Designing a minibinder for a SnoaL-like polyketide cyclase

A tryptophan on a helix is the landmark of this site, which lies on a SnoaL-like polyketide cyclase from Gammaproteobacteria. The binder is a small helical protein of 86 residues. Nothing here has been tested in the laboratory: structures and effects on binding are all computed.

Target sequence: MRRGSLVSRFALALAVLTVGGSVSAHESDNRQRAAIWYEAFSKHDPDLLGTVLADDWYETPSAERGGKQTAMKLLVSLTTVFPDFYIEVQDMIQEGNKVVVRSHITGTHIHPFLGFPARKGKLSIQAIDIHEFKDGRIVHTWHSEDWMTGLRQLGVLPSDPPSHD

Starting binder: MSEEARRRAAEIVIFLVENPDATPEQIRELVREVLADFGFTVEEAIEKLRNSEEFKGLPLTDDQLLAVIFVRMYQNIDAFIKQLRE

That tryptophan is target W147. Target residues are marked as such throughout, and all others belong to the binder. Each variant is made from the parent sequence, the best design so far, and compared with it.

1. What happens with P24E in helix 3 and A67S in helix 5? Prediction: the modelled interface deteriorates sharply, and the parent sequence stays. P24 rests against target G115 and A67 against target L114, whereas the variant has no reliable placement. Both substitutions add polarity, which may suit this largely nonpolar target loop poorly.

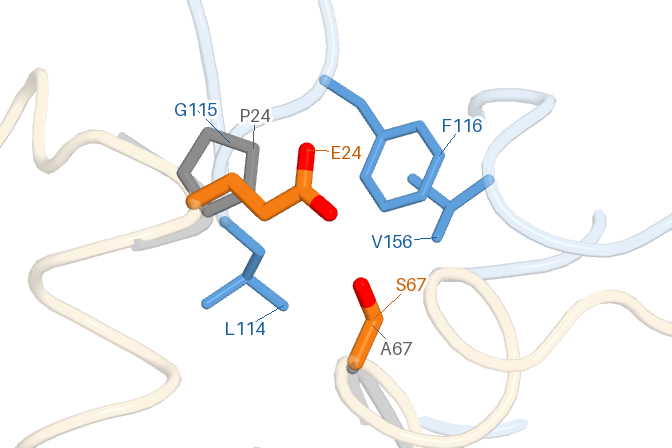
P24E and A67S overlaid on the parent pose near target L114, G115 and F116, with old side chains gray, new ones orange and target residues blue. The close-ups each come from a single predicted structure, whose polar contacts are dashed; the text follows the consensus of the predictions, so the two can differ.

2. How do V68I and R72E in helix 5 fare with the loop substitution N76V? Prediction: they come out far behind and are dropped. V68 fits against target M148 and L157, while R72 and N76 only graze the target. The variant cannot be placed with confidence, so crowding by isoleucine and the charge reversal both remain possible causes.

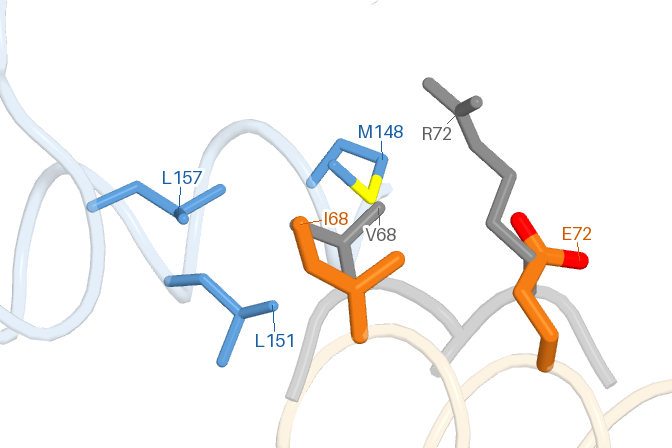
V68I and R72E beside target M148, L151 and L157.

3. What if helix 5 takes R72P, Y74W and Q75E? Prediction: this is a much poorer predicted binder, and it is discarded. In the parent sequence, Q75 hydrogen-bonds to the backbone of target E145. No dependable pose emerges for the variant. Proline may disrupt the helix, and glutamate cannot donate a hydrogen bond as glutamine can.

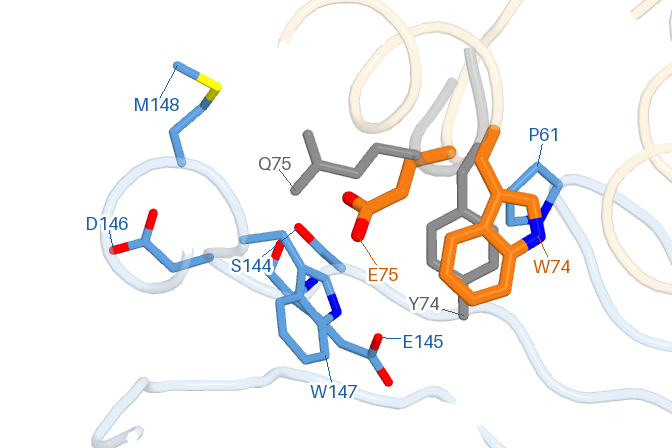
Q75E and Y74W overlaid on the parent pose near target P61, E145 and W147.

4. And Q75K, together with the loop substitutions D21I and E54Y? Prediction: the set is expected to hurt greatly and is not kept. It alters both D21, which lies against target P112, and the glutamine bonded to target E145. Lysine may be a poor replacement for that amide, but the variant's pose is too uncertain to tell.

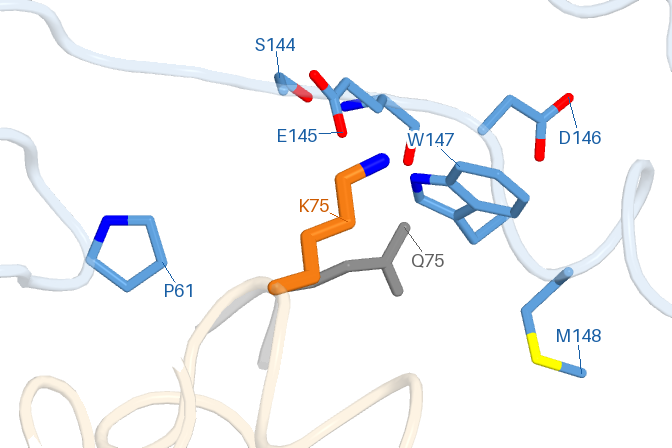
Q75K overlaid on the parent pose near target E145, D146 and W147.

5. What do R6K in helix 1 and P20S in a loop do? Prediction: modelled binding is essentially unchanged, so the parent sequence stands. Lysine brushes target E64 as arginine does, and serine retains proline's light contacts with target S77, V81, P112 and F113. Such glancing contacts apparently tolerate these replacements.

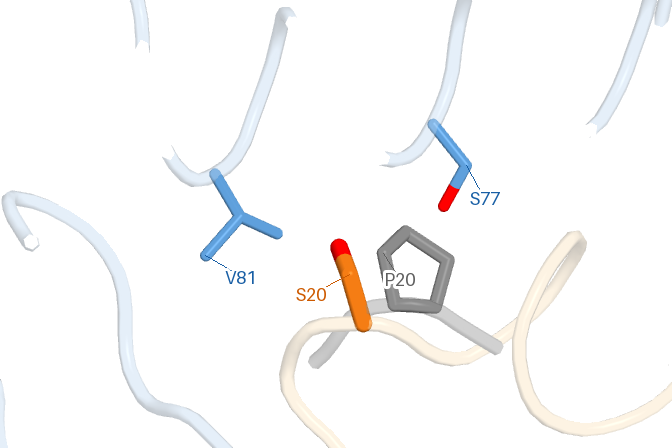
P20S beside target S77 and V81.

6. What follows from L58Y in a loop and Y74H in helix 5? Prediction: the modelled interface improves, and this becomes the parent sequence. L58 has no steady partner, but tyrosine reaches target P161 and P162, and L60 now meets target L157. Position 74 stays in light contact, while L16 loses its backbone hydrogen bond to target S77 and A67 loosens from target L114. Aromatic rings stack well on prolines, a plausible source of the gain, though neither substitution is tested alone.

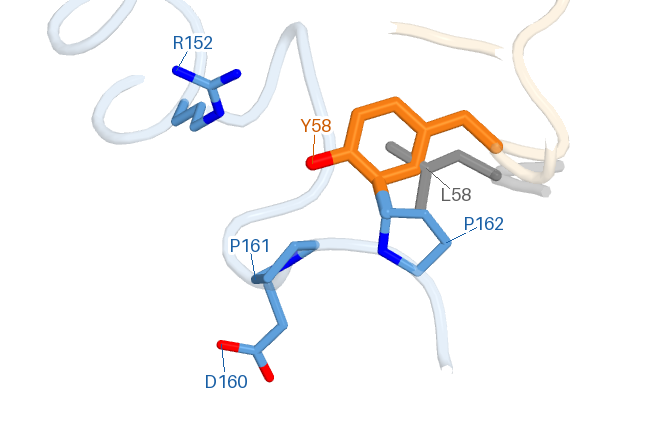
L58Y beside target D160, P161 and P162.

7. How does the binder respond to R6M in helix 1 and E54W in a loop? Prediction: the pair is predicted to impair binding and is set aside. Methionine settles against target A63, where arginine only skims target S62. Tryptophan loses glutamate's faint contact with target M148 and finds no other, perhaps leaving a large hydrophobic ring exposed.

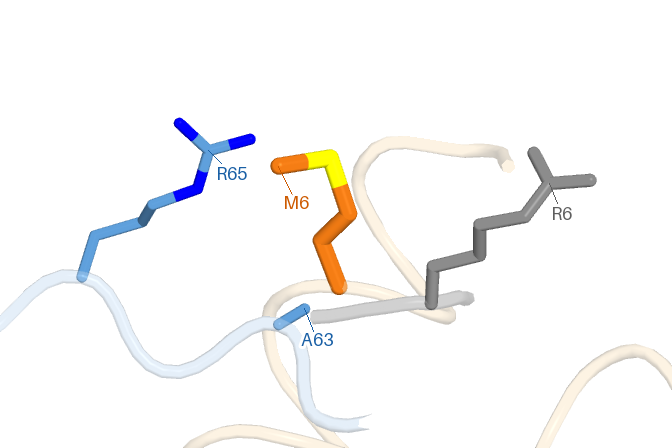
R6M beside target A63 and R65.

8. What about D63Y and V71A, both in helix 5? Prediction: the variant falls far behind and is rejected. D63 merely grazes target F116, but V71 nestles against target W147 and L151. The variant has no trustworthy pose; alanine may be too small to fill that hydrophobic space.

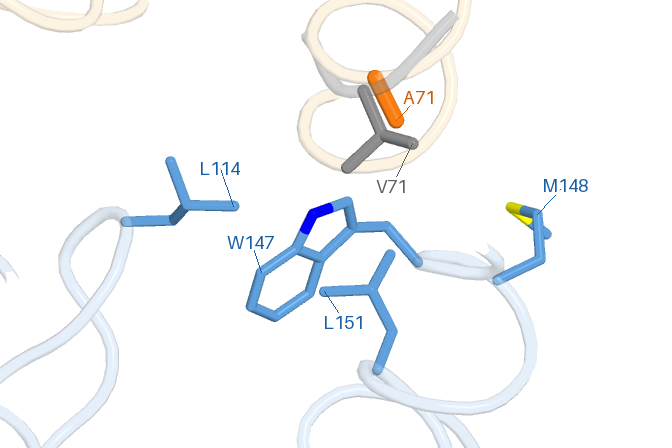
V71A overlaid on the parent pose near target W147, M148 and L151.

9. Where do A22M in a loop and D63N in helix 5 lead? Prediction: to a poorer predicted binder, which is not retained. The backbone hydrogen bond between A22 and target G115 gives way to a faint contact, while position 63 still grazes target F116. Elsewhere, E11 approaches the like-charged target E64. The lost bond and this repulsion could both contribute.

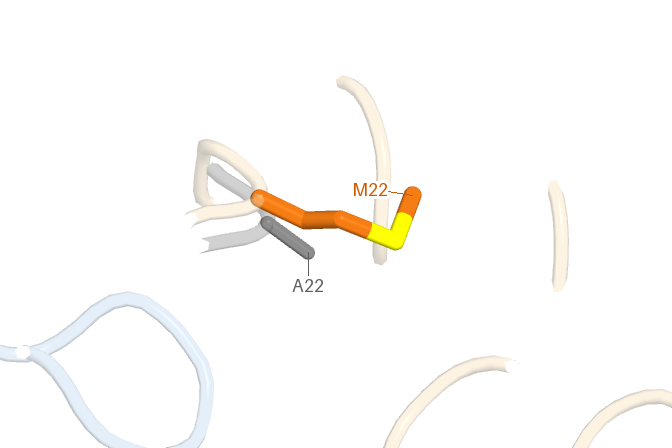
A22M, with no target residue near enough to be drawn.

10. What if phenylalanine enters twice, as Y58F and A67F? Prediction: the pair is expected to hurt severely, and the parent sequence remains. Y58 lies on target P161 and P162, and A67 sits lightly among target L114, F116, L151 and V156. The variant finds no convincing placement, possibly because a ring at 67 overfills that space.

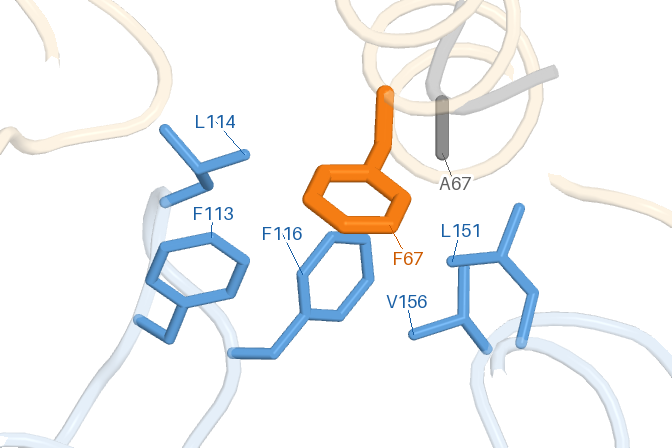
A67F among target L114, F116, L151 and V156.

11. How do E11S in a loop and V13F in helix 2 compare with the parent sequence? Prediction: they come out ahead, and both are carried forward. Valine only brushes target E59 and S62, whereas phenylalanine presses against target W147. L16 also gains target F113, and P20 gains target V81. Aromatic packing probably helps, as may removing a negative charge near target E64, which the new serine lightly touches.

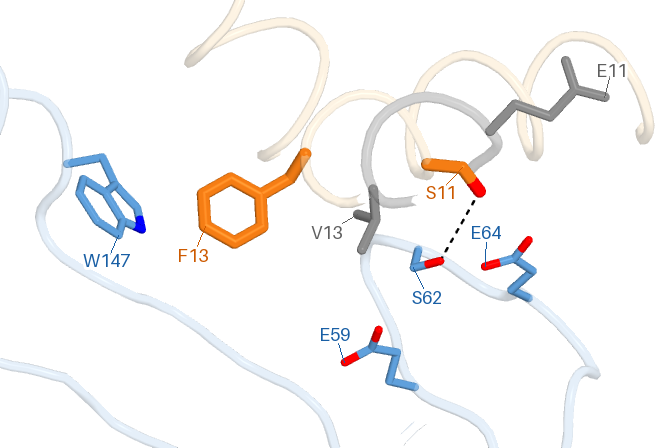
V13F and E11S beside target E59, S62, E64 and W147.

12. What does I14T do on its own in helix 2? Prediction: it is predicted to improve binding and joins the parent sequence. Isoleucine leans on target L74, threonine has no steady partner, and P20 loses its packing against target V81. The gain belongs to this substitution, but the contacts do not explain it.

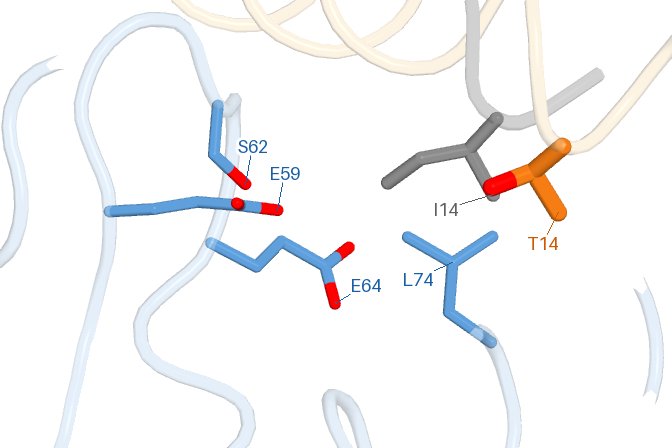
I14T near target E59, S62, E64 and L74.

13. What comes of replacing two acidic loop residues through D21L and E54A? Prediction: the modelled interface deteriorates greatly, and neither is kept. Leucine sits more firmly than aspartate on target H111 and P112, while alanine loses a light contact with target M148. The binder also shifts, separating F13 from target W147, so the local gain may cost more valuable packing.

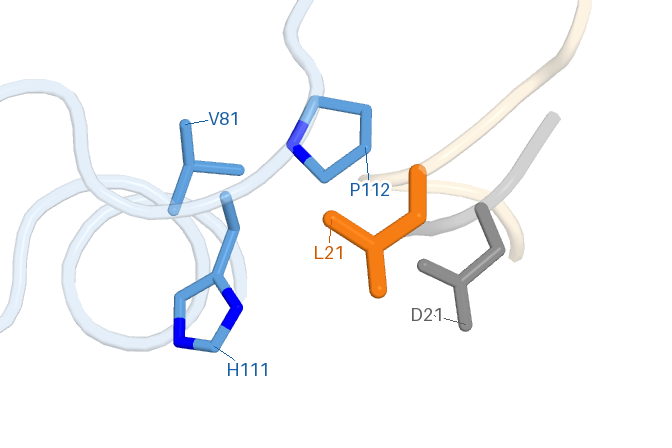
D21L near target V81, H111 and P112, with the old binder overlaid on the new pose.

14. What is the effect of I27M in helix 3 with R72Q in helix 5? Prediction: a far poorer predicted binder, so the parent sequence holds. Methionine meets target L114 just as isoleucine does, and glutamine loses only a slight contact with target M148. These small differences leave so large a drop unexplained.

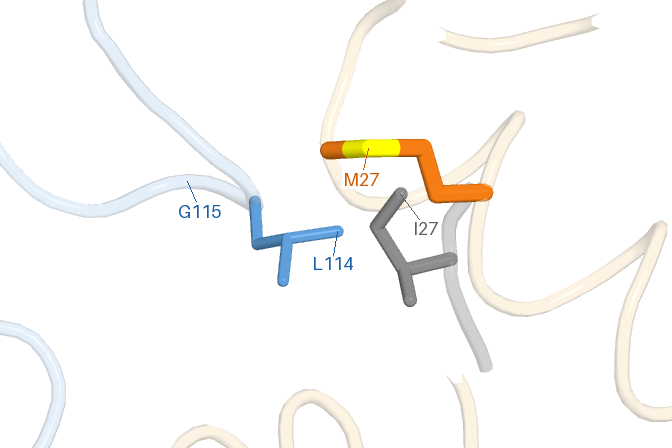
I27M beside target L114 and G115.

15. How do E18N in helix 2, Y58I in a loop and L66I in helix 5 fare? Prediction: together they are expected to help, and all are adopted. Isoleucine at 58 keeps target P162 but gives up target P158 and P161, while V17 gains target V81. Positions 18 and 66 have no steady target contact before or after, and the credit cannot be assigned.

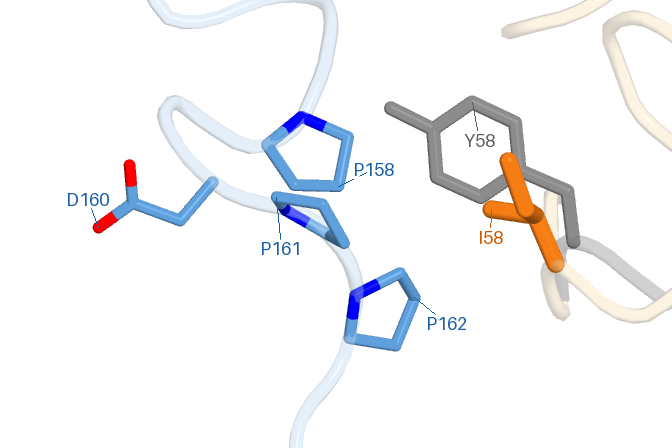
Y58I beside target P158, P161 and P162.

16. What happens with arginines from S11R in a loop and A67R and F70R in helix 5? Prediction: they are predicted to impair binding severely and are discarded. F70 covers target L114, A67 borders the same hydrophobic patch, and S11 skims target E59 and P61. No reliable pose is found, plausibly because long, charged side chains are costly to bury in that patch.

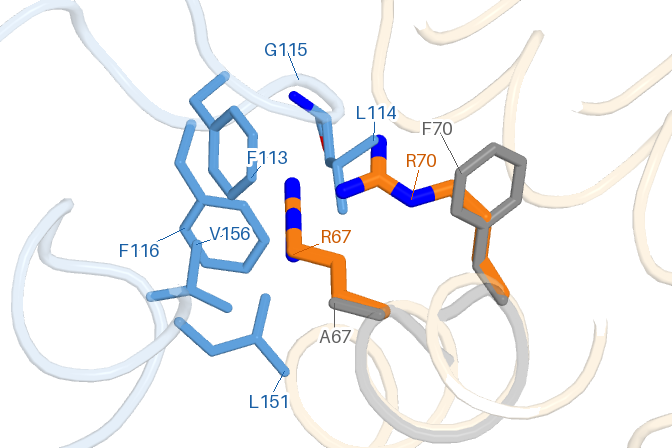
A67R and F70R overlaid on the parent pose near target L114, F116 and L151.

17. What if P20S is paired with I58Y, restoring the tyrosine? Prediction: the variant comes out behind and is dropped. Tyrosine extends the contact from target P162 to target P158, D160 and P161, and hydrogen-bonds to the backbone of target P158. Serine keeps proline's contact with target H111. However, V17 leaves target V81 and A22 loses its bond to target G115, which may outweigh the additions.

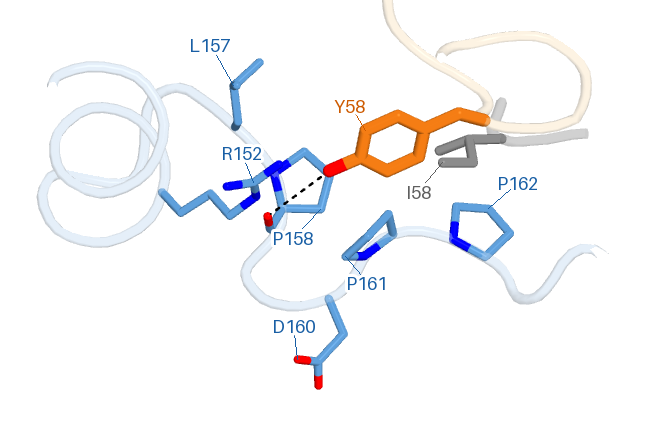
I58Y beside target P158, D160, P161 and P162.

18. And I58Y with V17I in helix 2? Prediction: this pair is expected to hurt, leaving the parent sequence in place. Tyrosine here meets only target P162, and I17 retains target L74, S77 and L78 but loses target V81. Despite new contacts elsewhere, I12 parts from target W147, and F13 from target L78 and F82. The larger residue at 17 may nudge helix 2 out of its seat.

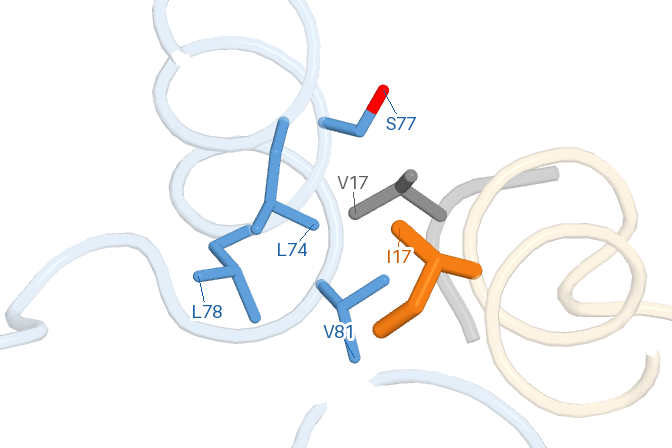
V17I beside target L74, S77, L78 and V81.

The best design is variant 15, a far better predicted binder than the start, with a confidently modelled interface. It carries E11S, V13F, I14T, E18N, L58I, L66I and Y74H.

Final binder: MSEEARRRAASIFTFLVNNPDATPEQIRELVREVLADFGFTVEEAIEKLRNSEEFKGIPLTDDQLIAVIFVRMHQNIDAFIKQLRE

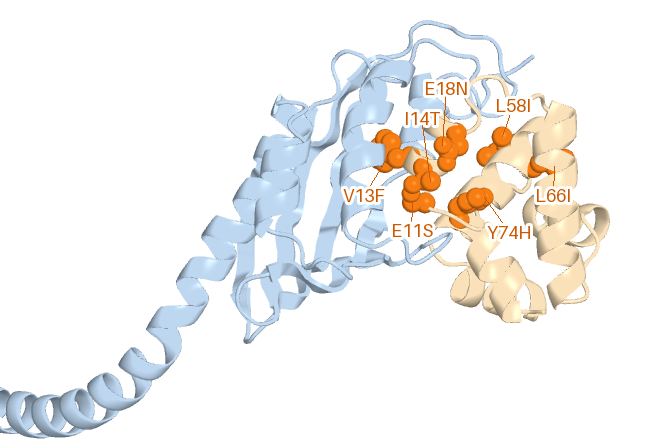
The final complex, with the target pale blue, the binder pale orange and side chains that differ from the start as orange spheres.

What, then, does this target want? The predictions favor closely fitted hydrophobic faces on helices 2 and 5. In the final design, aromatic F13 lies among target L78, F82, F85, I105, L123, E145 and W147. I12 and V71 also meet target W147, V17 fits the target helix from L74 to V81, and V68 covers target M148 and L157. Nonpolar F15, I27 and F70 gather around target L114, while isoleucine at 58 suffices against target P162.

The favored design also keeps hydrogen bonds to the target backbone: from the backbone of A22 to target G115, and from glutamines 64 and 75 to target V156 and E145, respectively. Although most substitutions come in groups, the predictions argue against bulk or polarity at 67, charge at 70 or 75, and resizing the valines at 17, 68 and 71. They also disfavor extra contacts at the rim when these come at the expense of F13's packing or A22's backbone bond.